# Antibody Fv design against a Psychromonas DUF2799 domain-containing protein

Target sequence: MIKFYFILPFTLFLFACASTSSQTDTFIASSDWQALGTYDGSEGLPEKSQSTLQELSNRSNGGEVDYKKYQDSYLAAVTIYCKPTNANMLALLGKPYLHACDRFPNGLFFYQDYINALRNNSSR

Starting Fv, numbered sequentially along each chain: VH: QVHLEESGGGLVKPGGSLRLSCVASGFTFSSYIMSWIRQAPGKGLEWLSYILSNGSYTSNADSMKGRFTISRDNARSSLYLQVHSLRVEDTAVYYCARLARDDEDGSPFFDHWGQGTLVTVSS VL: QSALTQPPSASGTPGQRVTISCSGSSSNIGSYQVHWYQQLPGTAPKLLIYSNNKRPSGVPDRFSGSRSGTSASLAISGLRSEDEADYYCAAHEGDNPYDVFGTGTKVTVL

Predicted complex (target, then binder):
Amino acid sequence: MIKFYFILPFTLFLFACASTSSQTDTFIASSDWQALGTYDGSEGLPEKSQSTLQELSNRSNGGEVDYKKYQDSYLAAVTIYCKPTNANMLALLGKPYLHACDRFPNGLFFYQDYINALRNNSSR
Amino acid sequence: QVHLEESGGGLVKPGGSLRLSCVASGFTFSSYIMSWIRQAPGKGLEWLSYILSNGSYTSNADSMKGRFTISRDNARSSLYLQVHSLRVEDTAVYYCARLARDDEDGSPFFDHWGQGTLVTVSS
Amino acid sequence: QSALTQPPSASGTPGQRVTISCSGSSSNIGSYQVHWYQQLPGTAPKLLIYSNNKRPSGVPDRFSGSRSGTSASLAISGLRSEDEADYYCAAHEGDNPYDVFGTGTKVTVL
């Protein structure tokens, strides 16, 4: 039995499928809020709320949540993720765009560039 | 050389509807994000909506949701705003505007505006 | 709703320098670039300054802008009668997909 997934069916889990979340579970289990924020921002995931982080911590080690560390590292990473050239890269790699860049003034152009790049890929 | 011309405004009773139009010329309309902005008499500017260059996504101010619909017809170089359930406080000049971005930092701004079309809502 | 705060009026005589402030917060001007629009009486707004201090083609160099902290400023040197207009700043606001406008400043040439 390979475990490493969050809380739910802790025991019966899926071996390769669970590996995508295993890194964030490690950060939460060690209360590494800076690493979690950097990961979420670099992947273009939505920012987690303080209550979400506390809930995740309670389900893991119960450690104190440092939301400022999470938020500062998230903002730094998502700023890099939202550089205009990354829109084309997301489309080329077939990655979904979850609107993490809507918070920035260039967010509409980022989304337009992503959509246009998807169309170019599909016309190949 | 860039020109935007709004039309379709006029006097309408509360609860009425109008369709505002903006005809573009002097640029490749289908390459630009377009917007509607309004200005009540004696008041400032209020952003209403954006529409992506291909029409695939729109963004609207919360105050306009459910009553205003932005659309475009790239073959006719035209932008539209369908307005429903009009109220006295919707009385304003309605402008279409073209969105541009800074070449160096991607900062967005409205680089060209139409002359506006007046909508008057009065019982 | 957050709006950018501008003085309602400013005035000067021909040849003078007039400045217009635009006050915001960390969620707009403190984080994002400021644009300025000129609205001559009875006309549509026109882009005057973009990205804090950049002039589009056709805007005279007597118009200049700056941004510092949570505030921005538009300056008009060598004031002329044709500069009599309303002036609006604009900036992005927080996590919203839209810009907010300033309250507007009417410039009068005495």
């Amino acid at each position: 039995m390979i475990k490493f997934y969050f809380i739910l069916p802790f025991t019966l889990f899926l071996f390769a499928c669970a590996s995508t979340s295993s890194q964030t579970d490690t950060f939460i289990a060690s209360s590494d809020w800076q690493a979690l924020g950097t990961y979420d921002g670099s992947e273009g995931l939505p920012e987690k709320s303080q209550s979400t982080l506390q809930e995740l911590s309670n389900r893991s080690n119960g450690g104190e949540v440092d939301y400022k560390k999470y938020q500062d590292s998230y903002l730094a990473a998502v700023t890099i993720y939202c550089k205009p050239t990354n829109a084309n890269m997301l489309a080329l790699l077939g990655k979904p765009y979850l609107h993490a860049c809507d918070r920035f003034p260039n967010g509409l152009f980022f989304y337009q560039d992503y959509i246009n790049a998807l169309r170019n890929n599909s016309s190949r | 050389q860039v020109h935007l011309e709004e039309s379709g405004g006029g006097l309408v009773k509360p609860g009425g509807s109008l369709r505002l139009s903006c005809v573009a010329s002097g640029f490749t309309f289908s390459s630009y994000i377009m917007s509607w902005i309004r200005q009540a008499p004696g008041k400032g500017l209020e952003w209403l909506s954006y529409i992506l260059s291909n029409g695939s996504y729109t963004s609207n101010a919360d105050s306009m949701k459910g009553r205003f619909t932005i659309s475009r017809d790239n073959a006719r170089s035209s932008l539209y705003l369908q307005v429903h359930s009009l109220r006295v406080e919707d009385t304003a000049v309605y402008y279409c505007a073209r969105l541009a971005r800074d070449d160096e930092d991607g900062s967005p701004f409205f680089d060209h505006w139409g002359q506006g079309t007046l909508v008057t809502v009065s019982s | 709703q957050s709006a950018l705060t501008q003085p309602p009026s400013a005035s000067g005589t021909p040849g003078q320098r007039v400045t217009i402030s635009c006050s915001g917060s960390s969620s707009n001007i403190g984080s994002y670039q400021v644009h300025w629009y000129q609205q001559l009486p009875g006309t549509a707004p026109k882009l005057l300054i973009y990205s804090n201090n950049k002039r589009p083609s056709g805007v005279p160099d007597r118009f200049s802008g700056s941004r510092s902290g949570t505030s921005a400023s538009l300056a008009i040197s060598g004031l002329r009668s044709e500069d009599e207009a309303d002036y609006y700043c604009a900036a992005h606001e927080g996590d919203n997909p839209y810009d907010v406008f300033g309250t507007g400043t009417k410039v009068t040439v005495l």

Every structure and binding outcome here comes from computation rather than experiment.

Round 1. The edits are heavy A100G/light H92Y. Ala100 grazes target Phe109, and His92 rests on target Pro105. Bearing both substitutions, the binder is predicted to bind about as strongly, so the starting design remains the template. Tyr92 adds contact with target Phe104 and a hydrogen bond to the Asp102 backbone, without evident net benefit.

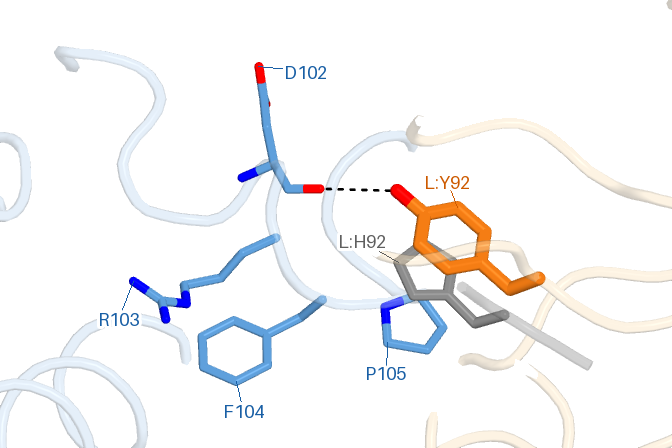
Light H92Y beside target Asp102 to Pro105, with the old side chain gray, the new one orange and target residues blue. These views use one predicted model apiece and draw its polar contacts as dashes; the description keeps to bonds found in a majority of the models.

Round 2. Heavy S53R/A100F/P108Y accompanies light D95Y. Ser53 hydrogen-bonds to target Gln112, Ala100 grazes Phe109, Pro108 lies against Pro105 and Phe109, and Asp95 forms a salt bridge with Arg103. In the model this set seems to hurt binding, and it is dropped. No reliable pose emerges. The larger side chains may crowd the interface, but none can be singled out.

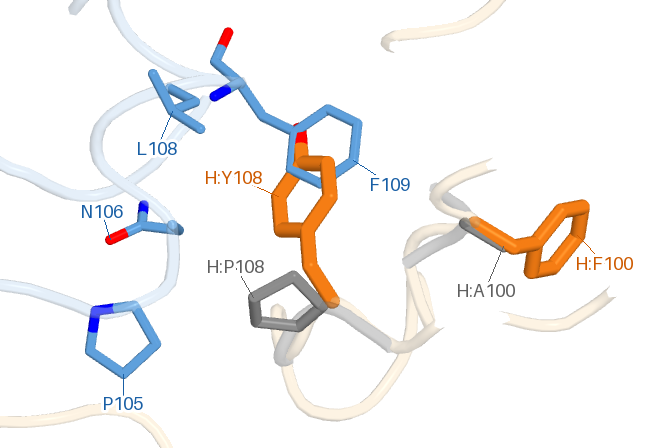
Heavy P108Y/A100F laid onto the template's pose, with target Pro105, Asn106, Leu108 and Phe109.

Round 3. Heavy R101N/light D95G replaces two charged residues. Arg101 lies against target Phe109 and pairs with Asp113, while Asp95 pairs with target Arg103. Once these edits are made, the predicted interaction weakens, and the template stands. The variant cannot be placed with confidence; removing both salt bridges together is a plausible cause.

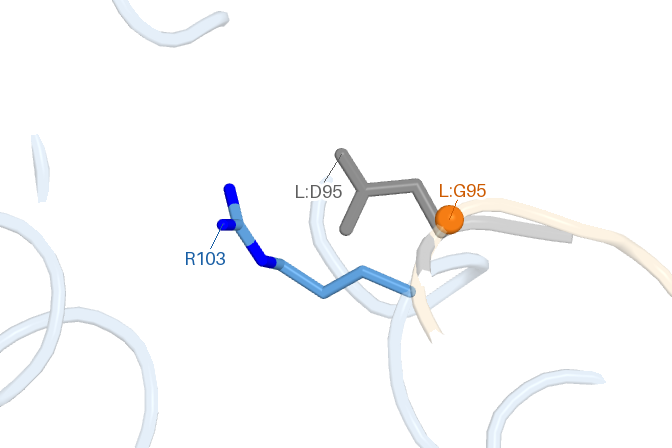
Light D95G laid onto the template's pose, with target Arg103.

Round 4. Heavy Y57T shortens a CDR-H2 residue that leans on target Tyr111. For this edit, the model expects binding to rise, and the variant becomes the template. Thr57 makes no lasting contact, but heavy Asn54 now meets target Ile115 and heavy Thr58 meets Tyr111. Removing the ring may let the loop settle better against the target helix.

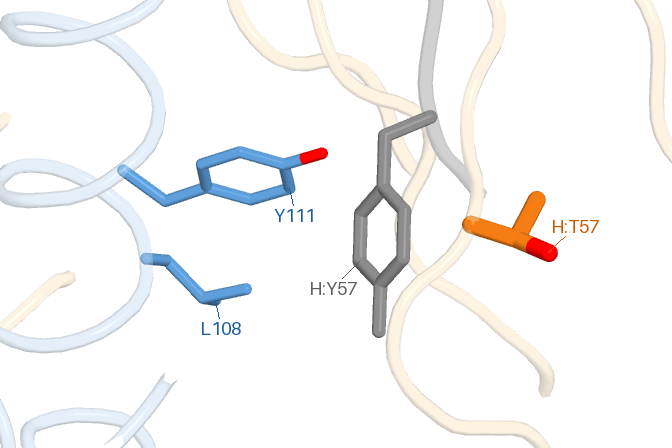
Heavy Y57T with target Leu108 and Tyr111.

Round 5. Heavy Y32S/N54D changes Tyr32, which skims target Gln112, and Asn54, which touches target Ile115. The result is a predicted gain in binding over the template, and both edits are kept. The new residues make the same contacts, while light His92 leaves target Phe104 and Pro105, and light Asp95 loses its salt bridge. These changes do not explain the gain.

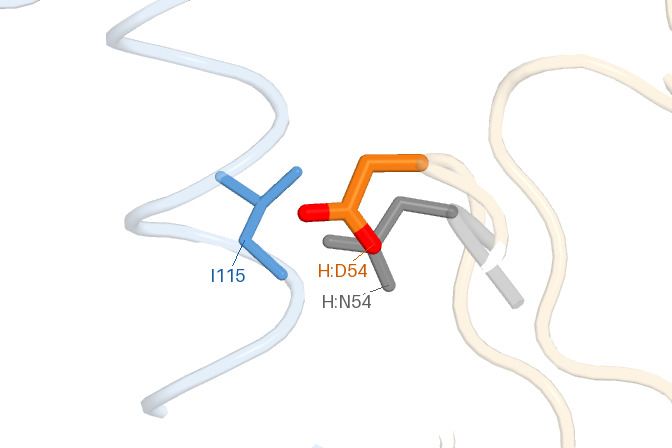
Heavy N54D with target Ile115.

Round 6. Heavy A100F, now alone, enlarges the alanine that grazes target Phe109. Should it be adopted, the target is expected to be held more weakly, so alanine stays. The ring scarcely reaches Phe109, although heavy Glu104 picks up target Pro84, and heavy Pro108 and light His92 meet Pro105. Its bulk may shift CDR-H3 unfavorably.

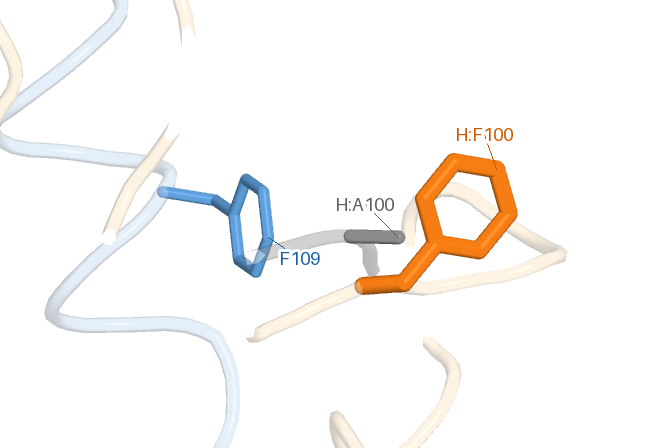
Heavy A100F with target Phe109.

Round 7. The edits are heavy I33L/Y50F/G106S/S107I. Ile33 sits against target Leu108, Phe109 and Gln112, and Tyr50 against Leu108; Gly106 and Ser107 skim the area around target Pro105. The combination seems to hurt predicted binding badly and is discarded. There is no dependable pose. Disturbed packing around Leu108 or a less flexible CDR-H3 could be responsible.

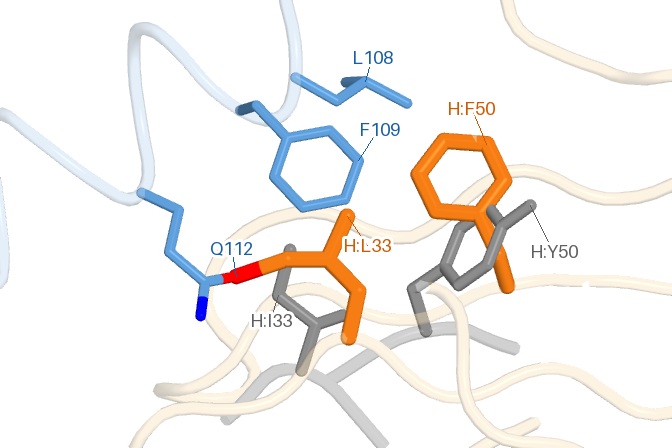
Heavy I33L/Y50F with target Leu108, Phe109 and Gln112.

Round 8. Heavy I33Q/light H92M replaces the isoleucine on target Leu108, Phe109 and Gln112, along with a histidine that now lacks a stable contact. Once both are made, the modelled interaction is severely undermined, and neither is kept. The pose is uncertain. A polar amide probably suits the hydrophobic patch poorly, though the methionine may contribute.

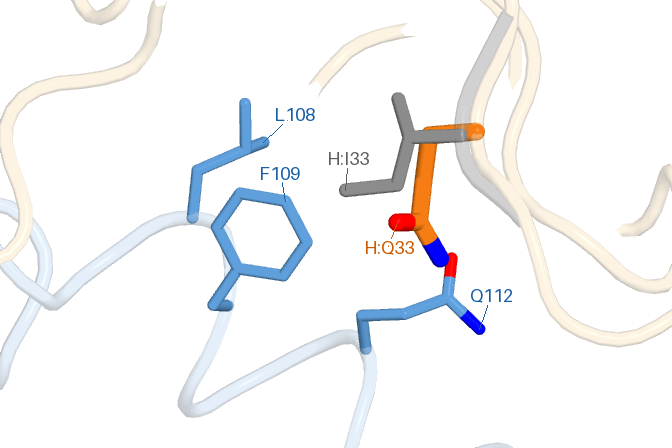
Heavy I33Q laid onto the template's pose, with target Leu108, Phe109 and Gln112.

Round 9. Heavy S31R alters a CDR-H1 serine that hydrogen-bonds to target Arg119 and has a backbone hydrogen bond with Asn116. The model expects binding to hold about level, and the template is unchanged. Arg31 keeps the backbone bond, lies along Asn116 and bonds to target Asn120 instead of Arg119, apparently an even trade.

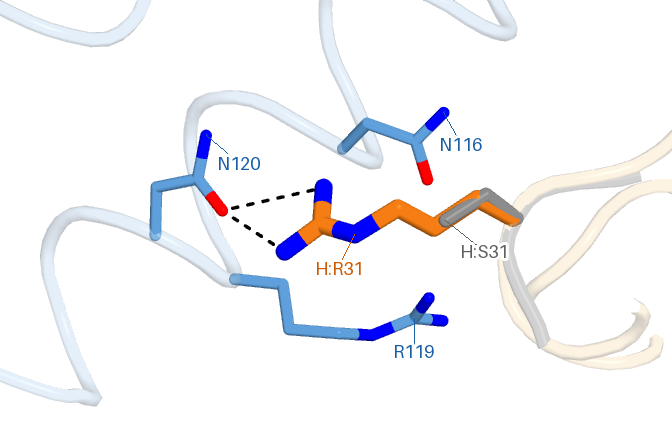
Heavy S31R with target Asn116, Arg119 and Asn120.

Round 10. Heavy S31N/I33V changes that same serine and the isoleucine on target Leu108, Phe109 and Gln112. Computed binding comes out roughly at parity with the template, which stays. Asn31 bonds to Arg119 but not Asn116, and light Asp95 touches target Arg103. Val33 retains the isoleucine's partners, suggesting that a smaller branched hydrophobe suffices.

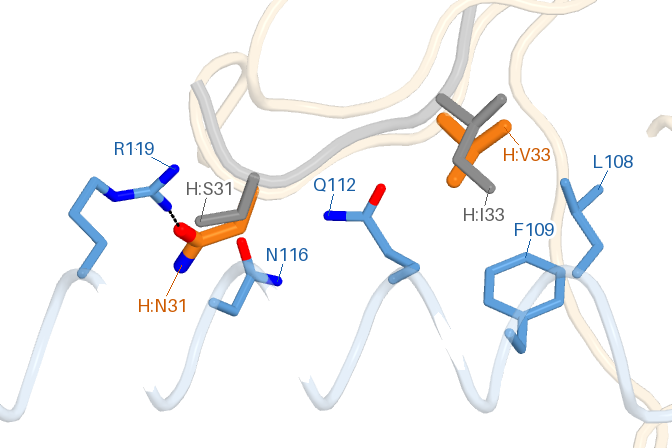
Heavy I33V/S31N with target Leu108, Phe109, Gln112, Asn116 and Arg119.

Round 11. Heavy S56I/A100S accompanies light Y32N/G94L. Ser56 skims target Tyr111 and Ile115, Ala100 grazes Phe109, Tyr32 rests on Pro105, and Gly94 has no regular partner. Bearing these substitutions, the binder is predicted to bind more strongly and becomes the template. Leu94 joins Asn32 on target Pro105, and heavy Thr57 takes over from Thr58 on Tyr111. The leucine's nonpolar contact may help, but its effect is not isolated.

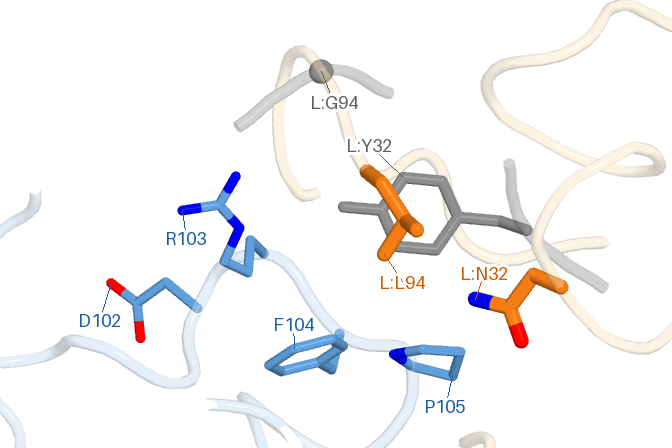
Light Y32N/G94L with target Asp102 to Pro105.

Round 12. The edits are heavy S53E/light N32V. Ser53 hydrogen-bonds to target Gln112, Asn116 and Arg119, and Asn32 touches target Pro105. In the model the pair seems to hurt binding greatly, and it is dropped. Val32 stays on Pro105, and Glu53 forms a salt bridge with Arg119, but heavy Ser30 and Ser31 lose backbone hydrogen bonds and heavy Leu52 leaves target Ile115. Glutamate probably disrupts a close-fitting polar network, outweighing new contacts at target Arg103 and Pro105.

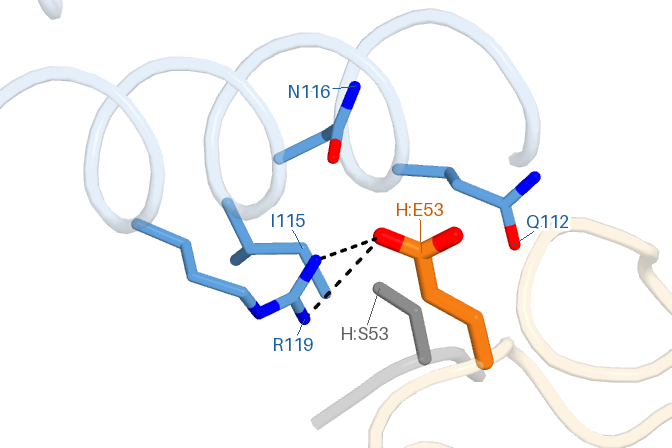
Heavy S53E with target Gln112, Ile115, Asn116 and Arg119.

Round 13. Heavy D105T/light P97K edits both CDR3 loops. Asp105 skims target Pro105 and Asn106, while Pro97 has no lasting contact. Once the edits are made, the predicted interaction is strengthened, and both carry forward. Thr105 makes a backbone-to-backbone hydrogen bond with Asn106, and Lys97 forms a salt bridge with target Asp102. Either could account for the gain.

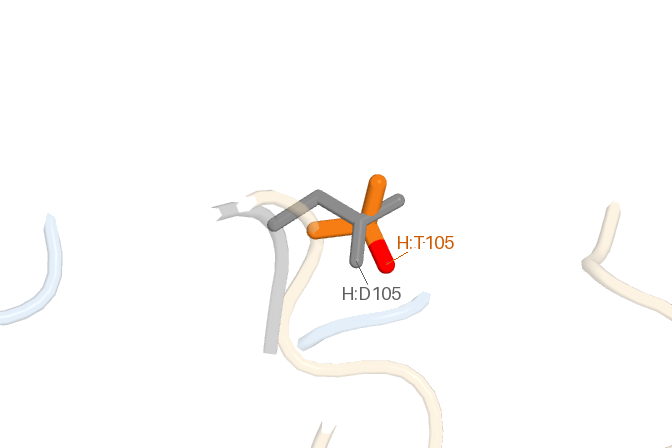
Heavy D105T, with no target residue near enough to draw.

Round 14. Heavy L52N/T105I replaces the leucine spanning target Leu108, Tyr111, Gln112 and Ile115, and the threonine bonded to target Asn106. For this pair, the model expects binding to fall sharply, so the template stands. Asn52 touches Tyr111 and bonds to Gln112 but gives up Leu108 and Ile115, while Ile105 trades Asn106 for target Pro84. These losses likely outweigh a new hydrogen bond from heavy Thr57 to Tyr111.

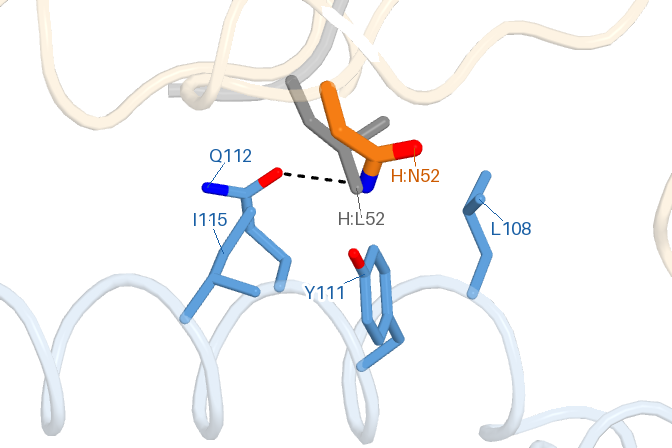
Heavy L52N with target Leu108, Tyr111, Gln112 and Ile115.

The best design comes from round 13 and carries heavy Y32S/N54D/S56I/Y57T/A100S/D105T and light Y32N/G94L/P97K. It is predicted to bind far better than the start, with a confidently modelled interface.

Final sequence: VH: QVHLEESGGGLVKPGGSLRLSCVASGFTFSSSIMSWIRQAPGKGLEWLSYILSDGITTSNADSMKGRFTISRDNARSSLYLQVHSLRVEDTAVYYCARLSRDDETGSPFFDHWGQGTLVTVSS VL: QSALTQPPSASGTPGQRVTISCSGSSSNIGSNQVHWYQQLPGTAPKLLIYSNNKRPSGVPDRFSGSRSGTSASLAISGLRSEDEADYYCAAHELDNKYDVFGTGTKVTVL

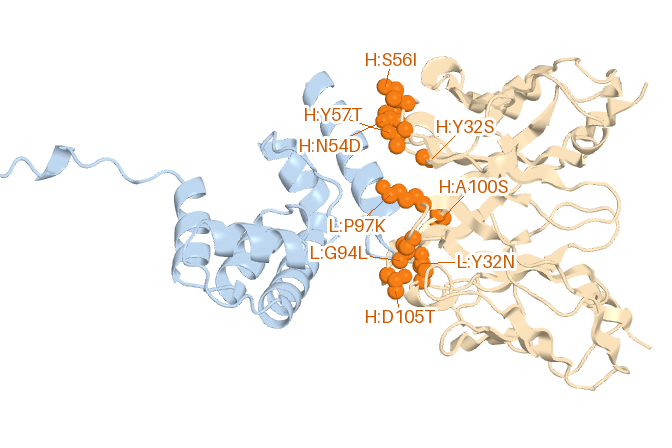
The final complex, with the target pale blue, the binder pale orange and side chains changed from the start as orange spheres.

The predictions favor hydrophobic cover for the target helix around Leu108, Phe109, Tyr111 and Ile115, supplied by heavy Ile33 (valine seems tolerated), Tyr50, Leu52, Leu99 and Pro108. Alongside, they favor a small polar residue at heavy 53, which with heavy Ser30 and the more tolerant position 31 hydrogen-bonds to target Gln112, Asn116 and Arg119. Threonine is preferred to tyrosine at heavy 57. In the favored design, heavy Arg101 and light Lys97 bring positive charge to target Asp113 and Asp102, heavy Thr105 bonds to the Asn106 backbone, and light Leu94 and Asn32 cover target Phe104 and Pro105.

The predictions argue against phenylalanine at heavy 100 and, less certainly because they come with other edits, against polar residues at heavy 33 and 52 and long charged ones at heavy 53.